Engineer: The starting design is a 74-residue minibinder against a Sphingobacterium peptidase S24/S26A/S26B/S26C domain-containing protein, possibly just one domain of it.

Target: MLKLTTTPSKSNVKAKCHYFEAQGNSMNNGKIYNAITDGMVLQCSEVPKDEWSAKIPELIAFSCVFMMYDGDIILKSVYYVSQDCKTITLRSLNSNKKEYPDFEIELANVRTVYIVDKRVI

Starting binder: MSLKEQNRLRNVAREAAARELPEYDSDLLTEAADAVVRYVKFLEAKYGPTTPEQRQAAVEKVVAQFRERLRRWN

Here is the predicted structure of the unmutated complex.
């Protein structure tokens, strides 16, 4: 899935950047403008926890990284957020639903949320 | 929203995406239009029925977000 790589921002007064390396093809939809391929490095920014309920439902076009308390690091798009904002349905960009089915996570189990800002490599 | 209203919104959103993202293929336009419908359904589940003005604002917001992400990524 992902390996955490953290590089401090080199620009003066800029927000801290986090870098993740993608593993596998769940986010590879074959479109050069969209695909995240195996080994690609992603530049991400953290969503502060006190902003999750306001911002996560608004991350409609962006992919996100979810760092779980159990140690899993999940890269997916947010497909649906429950009305009470306690669960989210995650979707892989790869359309092979047999290999990459939608699944639900509980935000209570999430340590950190990041937005994928851009593909670096 | 009824199924007919959802389809109308999808068509409006697709047309807006085509105007704002003219350099991209039909799969991206479909993705954006579907995202608009999902976003409005979330809003209606949480806050109650939307007005035509709110639905138009949602179209503009979602399409602008796709444009910004694509600008960052390409």
């Amino acid at each position: 899935m992902l390996k955490l790589t953290t590089t401090p921002s080199k620009s003066n007064v800029k927000a801290k950047c986090h870098y993740f390396e993608a593993q596998g093809n769940s986010m590879n939809n074959g479109k050069i403008y969209n695909a995240i391929t195996d080994g690609m490095v992603l530049q991400c920014s953290e969503v502060p926890k006190d902003e999750w309920s306001a911002k996560i439902p608004e991350l409609i076009a962006f992919s996100c990284v979810f760092m779980m308390y159990d140690g899993d690091i999940i890269l997916k798009s947010v497909y649906y957020v429950s009305q009470d904002c306690k669960t989210i349905t995650l979707r892989s960009l790869n359309s092979n639903k047999k290999e990459y089915p939608d699944f639900e996570i509980e935000l209570a189990n999430v340590r950190t949320v990041y937005i994928v800002d851009k593909r670096v490599i | 929203m009824s199924l007919k209203e959802q389809n109308r919104l999808r068509n409006v959103a697709r047309e807006a995406a085509a105007r704002e993202l003219p350099e991209y293929d039909s799969d991206l336009l479909t993705e954006a239009a579907d995202a608009v419908v999902r976003y409005v359904k979330f809003l209606e589940a949480k806050y109650g029925p939307t007005t035509p003005e709110q639905r138009q604002a949602a179209v503009e917001k979602v399409v602008a977000q796709f444009r910004e992400r694509l600008r960052r990524w390409n």

How does it sit?

Analyst: The binder's second and third helices provide most of the interface. Helix 2 runs past the target's Pro57, Ile60 and Tyr79 to Gln83, while helix 3 crosses its Glu58, Ala61 and Phe62 and reaches the strand around Asp117. The binder's loop before helix 2 meets the target's Lys31 and Tyr33. Nothing here is measured: the structures are predictions, and every effect comes from comparing how a model rates their interfaces.

Engineer: The first trial is Q65R, in helix 3. The glutamine hydrogen-bonds to the target's backbone at Glu58, Ile60 and Ala61, and touches Phe62. What happens?

Analyst: The predicted effect is strongly positive, so this becomes the baseline. Arginine keeps the backbone bond to the target's Glu58, adds a salt bridge to its side chain and lies against Phe62. A long, positively charged residue probably suits this acidic and aromatic patch.

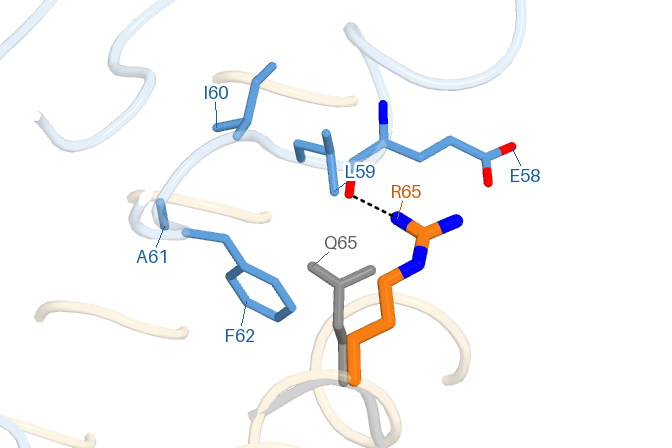
Q65R beside the target's Glu58 to Phe62, with the old side chain gray, the new one orange and target residues blue. In every panel, a dashed line is a polar contact in that particular model; the description keeps to bonds found in a majority of the models.

Engineer: What about Y39L, in helix 2, where tyrosine rests against the target's Pro57, Glu58 and Ile60?

Analyst: It is computed to be highly unfavorable. Leucine only grazes the target's Pro57 and Ile60, suggesting that it lacks the reach and broad face of the ring.

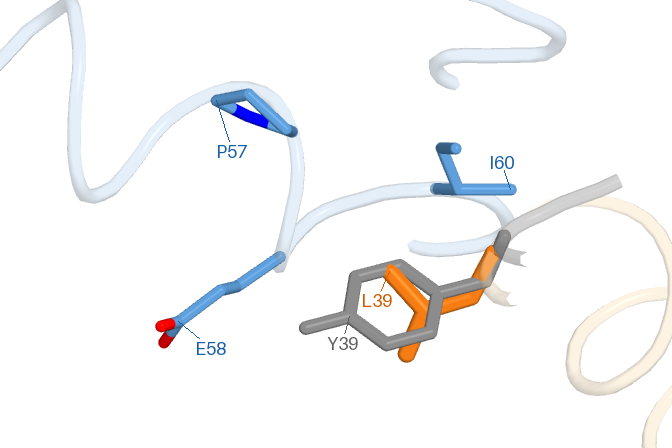
Y39L with the target's Pro57, Glu58 and Ile60.

Engineer: D25L changes a loop aspartate that forms a salt bridge with the target's Lys31 and a hydrogen bond with Tyr33. Does that matter?

Analyst: The prediction hardly moves, and Asp25 stays. Leucine gives up both polar links but still leans on the target's Tyr33, so nonpolar contact may compensate.

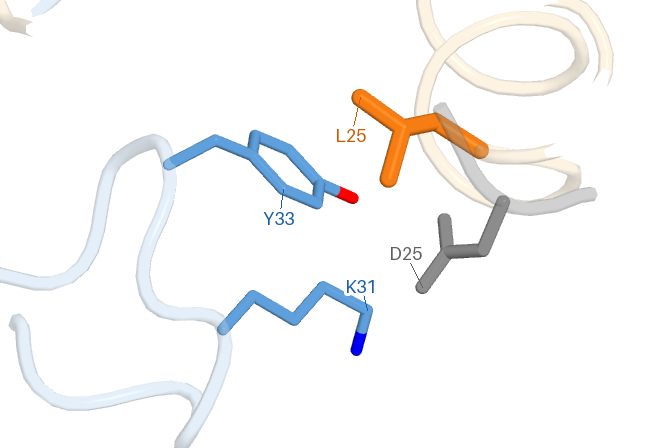
D25L with the target's Lys31 and Tyr33.

Engineer: And R72D, in helix 3? The arginine hydrogen-bonds to the backbone of the target's Asp117.

Analyst: That is predicted to impair binding severely. Aspartate cannot donate that bond and scarcely reaches the target's Asp117 and Lys118. Placing a negative charge near Asp117 probably adds repulsion.

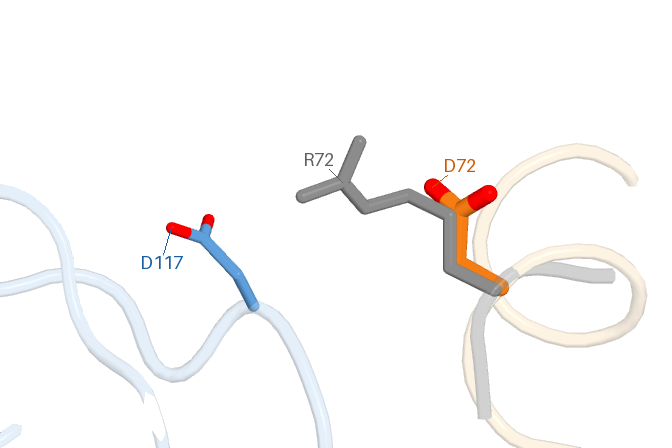
R72D with the target's Asp117.

Engineer: L28V shortens a helix 2 residue lying against the target's Tyr33. How does it fare?

Analyst: It underperforms in silico. Valine still touches that ring, but the binder's Tyr24 loses contact with it and Asp25 loses its polar links. The shorter, branched side chain may support the neighboring loop less well.

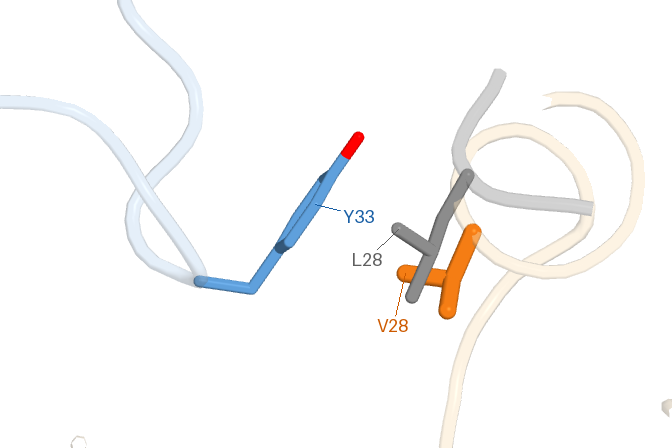
L28V with the target's Tyr33.

Engineer: R38E reverses a charge in helix 2. The arginine lies along the target's Ile60 and Tyr79 and bonds to the Tyr79 backbone. What follows?

Analyst: This variant is far less likely to bind, by the model. Glutamate makes only glancing contact, and the binder's Phe42 loses its hold on the target's Tyr80. Arginine's length and hydrogen-bond donors seem to secure this stretch.

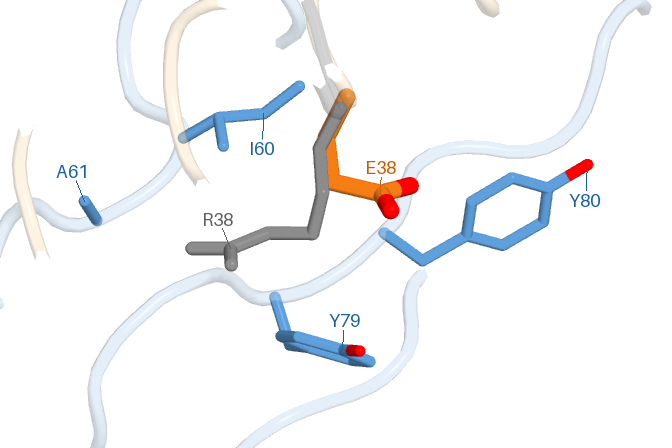
R38E with the target's Ile60, Ala61, Tyr79 and Tyr80.

Engineer: Next is W73L, near the end of helix 3. Tryptophan touches the target's Asn34, Ile36, Val116, Lys118 and Arg119, with hydrogen bonds to Asp117 and Arg119. What does the model say?

Analyst: The mutation is predicted to improve binding and joins Q65R in the baseline. Leucine retains the target's Asn34, Lys118 and Arg119, and its backbone bonds to that of Asp117. The binder's Arg69 gains a salt bridge to Asp117, though Arg65 loses its bridge to Glu58. Perhaps the smaller side chain lets the helix end settle more comfortably.

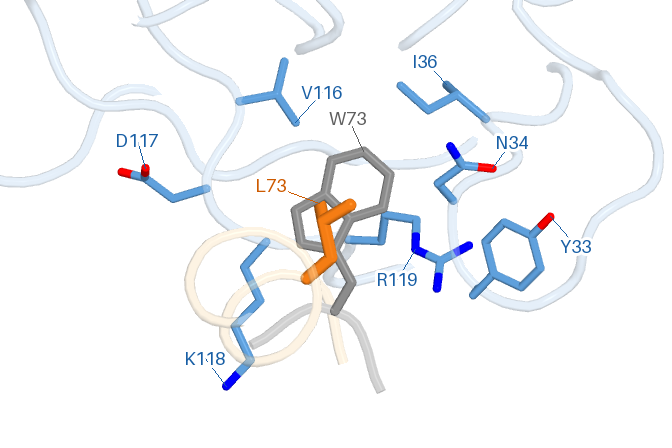
W73L with the target's Tyr33, Asn34, Ile36 and Val116 to Arg119.

Engineer: What of L70F, also in helix 3, where leucine just brushes the target's Tyr33 and Asn34?

Analyst: The predicted effect is strongly negative. Phenylalanine does reach the target's Tyr33, but the binder's Asp25 loses contact with that ring. Extra bulk may disturb an already occupied spot.

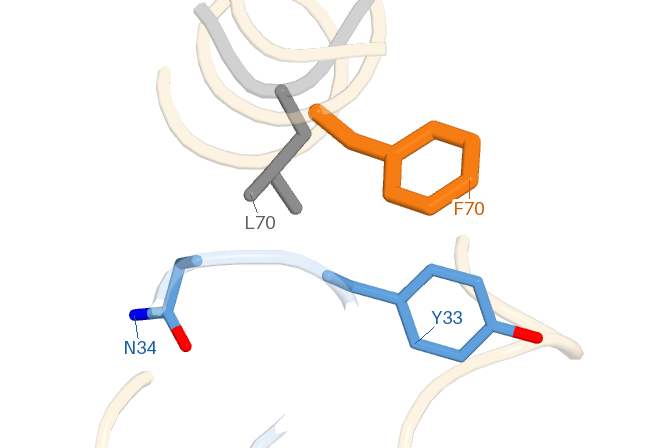
L70F with the target's Tyr33 and Asn34.

Engineer: K61R swaps a helix 3 lysine that now scarcely meets the target's Glu58. Any effect?

Analyst: It comes out about level in silico and is not kept. Arginine forms a salt bridge with the target's Glu58, and the binder's Arg65 regains its own. More charge pairing here apparently adds little.

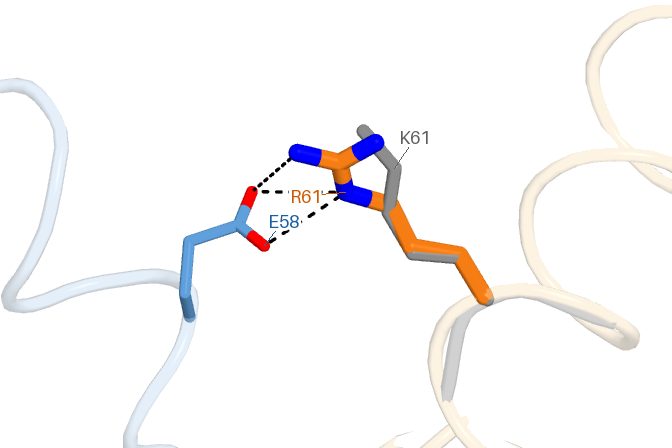
K61R with the target's Glu58.

Engineer: How about E31H, in helix 2? The glutamate only skims the target's Ala61.

Analyst: The computed effect is neutral, so the baseline stands. Histidine is just as marginal a contact, which suggests this position contributes little to the interface.

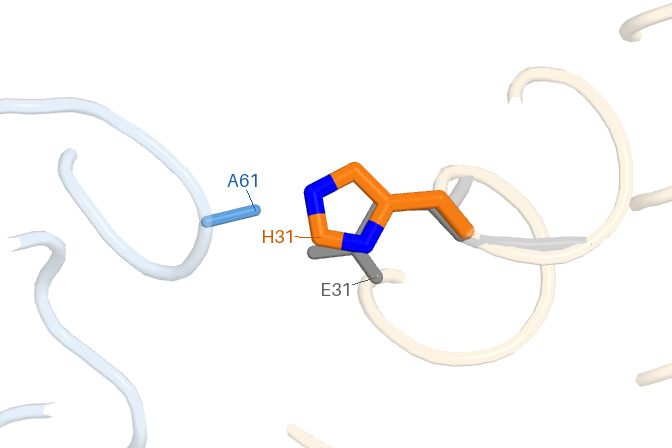
E31H with the target's Ala61.

Engineer: Y39V returns to the binder's Tyr39, which in this baseline rests on the target's Pro57. How does valine do?

Analyst: It underperforms badly in silico. Valine touches the target's Ile60 instead of Pro57, and the binder's Arg69 and Leu73 lose their links to Asp117. With both leucine and valine falling short, a smaller aliphatic group seems unable to replace this ring.

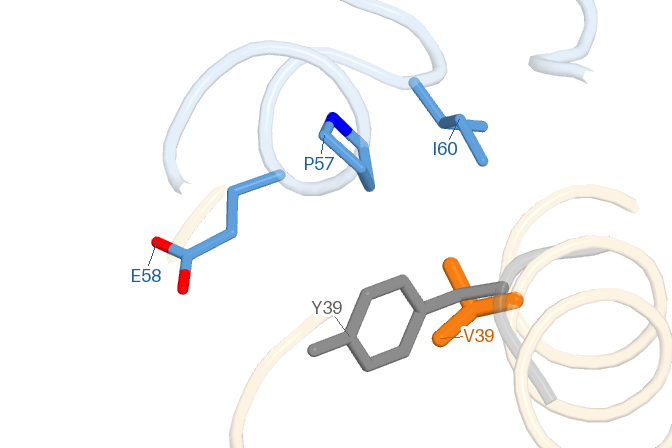
Y39V with the target's Pro57, Glu58 and Ile60.

Engineer: R65L replaces the arginine lying against the target's Glu58 and Phe62. What is the result?

Analyst: Binding is predicted to be greatly impaired. Leucine touches both and adds the target's Ala61, while the binder's Arg38 slips off Ile60 and Phe42 off Tyr80. Since arginine beats both glutamine and leucine, length combined with positive charge probably matters, even without a persistent salt bridge.

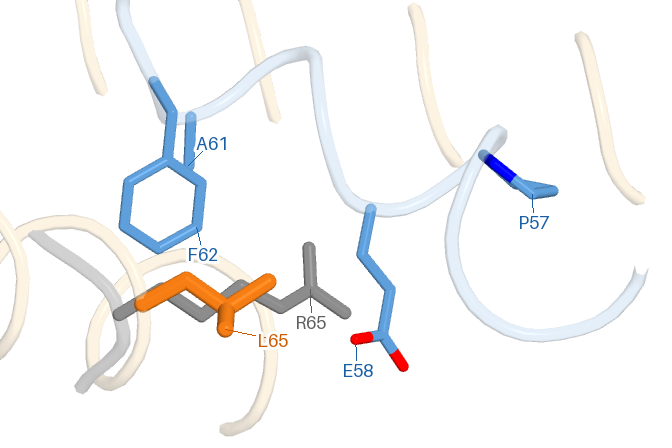
R65L with the target's Pro57, Glu58, Ala61 and Phe62.

Engineer: Consider F42Y, in helix 2. The ring nestles among the target's Pro57, Tyr80 to Gln83 and Cys85, and the residue's backbone bonds to Tyr80. Does a hydroxyl change things?

Analyst: The model sees little difference, and Phe42 remains. Tyrosine preserves those contacts except the target's Cys85, so the shared ring probably does the work.

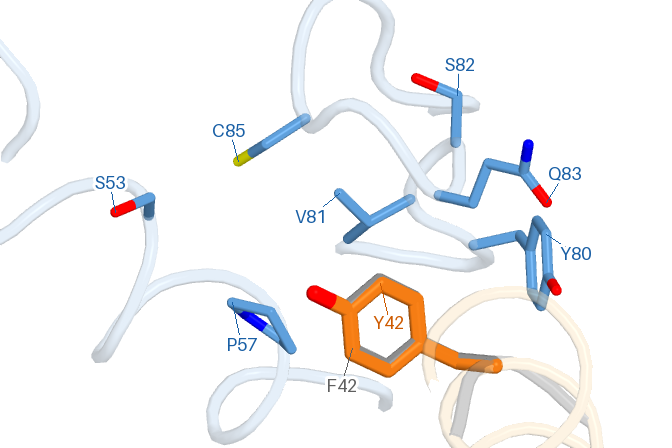
F42Y with the target's Ser53, Pro57, Tyr80 to Gln83 and Cys85.

Engineer: And K41I next door, where lysine makes only faint contact with the target's Tyr80?

Analyst: Predicted binding is essentially unchanged, so it isn't adopted. Isoleucine settles against the target's Tyr80, but the binder's Phe42 loses its backbone bond to that residue. The two may cancel.

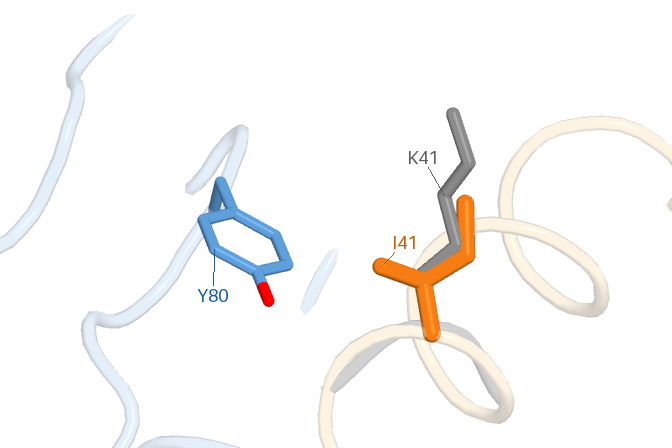
K41I with the target's Tyr80.

Engineer: Y24H alters the loop tyrosine that leans on the target's Tyr33. How does that compare?

Analyst: By the model, it is much less likely to bind. Histidine finds no lasting contact with the target. Its smaller, more polar ring is presumably a poorer partner for Tyr33.

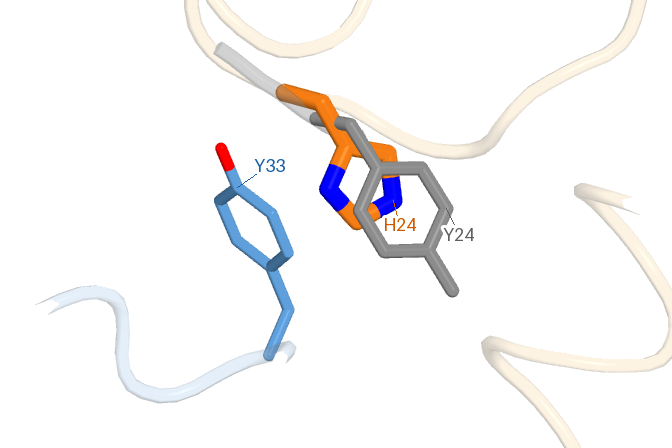
Y24H with the target's Tyr33.

Engineer: In R69H, the outgoing helix 3 arginine touches the target's Phe62 and pairs with Asp117. What happens there?

Analyst: The predicted effect is negligible, leaving Arg69 in place. Histidine stays against the target's Phe62 and trades the salt bridge for a bond to the Ser63 backbone. That bridge looks replaceable, so it may not be the whole explanation for W73L.

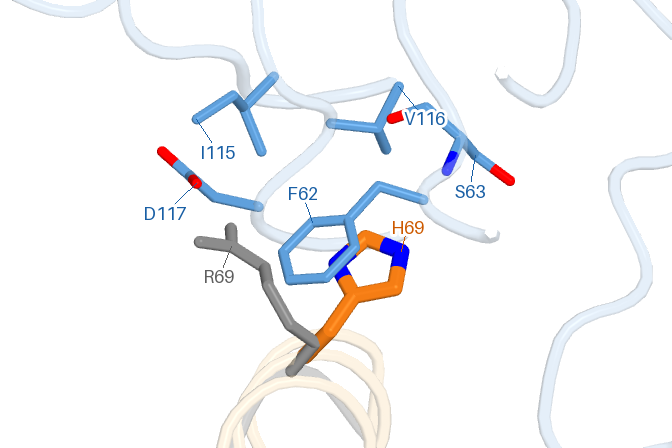
R69H with the target's Phe62, Ser63 and Ile115 to Asp117.

Engineer: What about F66E, in helix 3, where phenylalanine covers the target's Ala61 and Phe62?

Analyst: The mutation is computed to be very unfavorable. Glutamate holds no stable contact, and the binder's Tyr24 and Asp25 come away from the target's Tyr33. A charge probably fits this nonpolar patch poorly, and the ring may also brace the binder's fold.

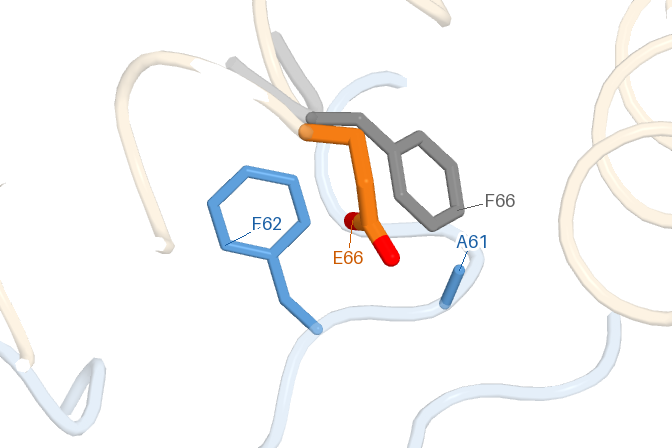
F66E with the target's Ala61 and Phe62.

Engineer: F42W enlarges the ring that sits among the target's Pro57, Tyr80 to Gln83 and Cys85. How does it do?

Analyst: It roughly matches the baseline in silico and is not carried forward. Tryptophan keeps the target's Pro57, Tyr80 and Val81 and bonds to the Ser82 backbone, but loses Gln83 and Cys85. The site appears to accept several aromatics.

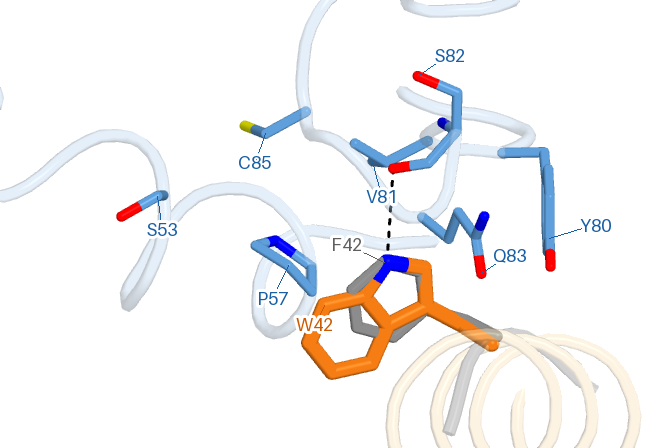
F42W with the target's Ser53, Pro57, Tyr80 to Gln83 and Cys85.

Engineer: So which design is best overall?

Analyst: The one carrying Q65R and W73L. It far outperforms the start in silico, and the model is confident in its interface.

Final binder: MSLKEQNRLRNVAREAAARELPEYDSDLLTEAADAVVRYVKFLEAKYGPTTPEQRQAAVEKVVARFRERLRRLN

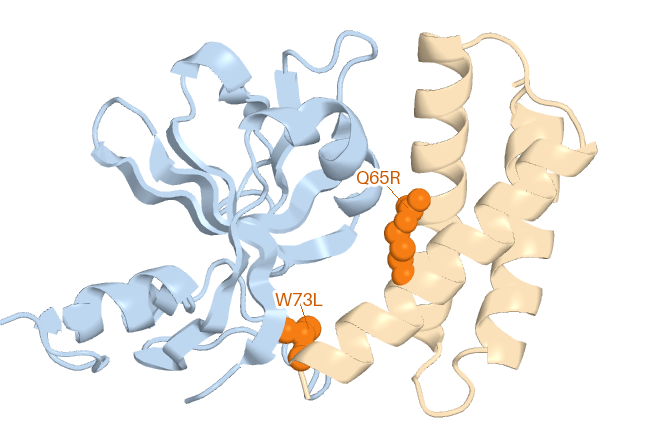
The whole final complex, with the target pale blue, the binder pale orange and the side chains that differ from the start as orange spheres.

Engineer: What does this target want from a binder?

Analyst: The predictions favor arginine at binder positions 38, 65 and 72, facing the target's Tyr79, Glu58 and Asp117 respectively. They favor aromatic rings too: the binder's Tyr24 against the target's Tyr33, Tyr39 against Pro57, and Phe66 over Ala61 and Phe62. At position 42, phenylalanine, tyrosine and tryptophan serve about equally. Leucine is preferred to valine at 28, to phenylalanine at 70 and to tryptophan at 73.

Binder positions 25, 31, 41, 61 and 69 tolerate the substitutions tried, without a predicted gain. The model argues against acidic residues at 38, 66 and 72, smaller side chains at 24 and 39, leucine at 65, and extra bulk at 70, near the target's Tyr33.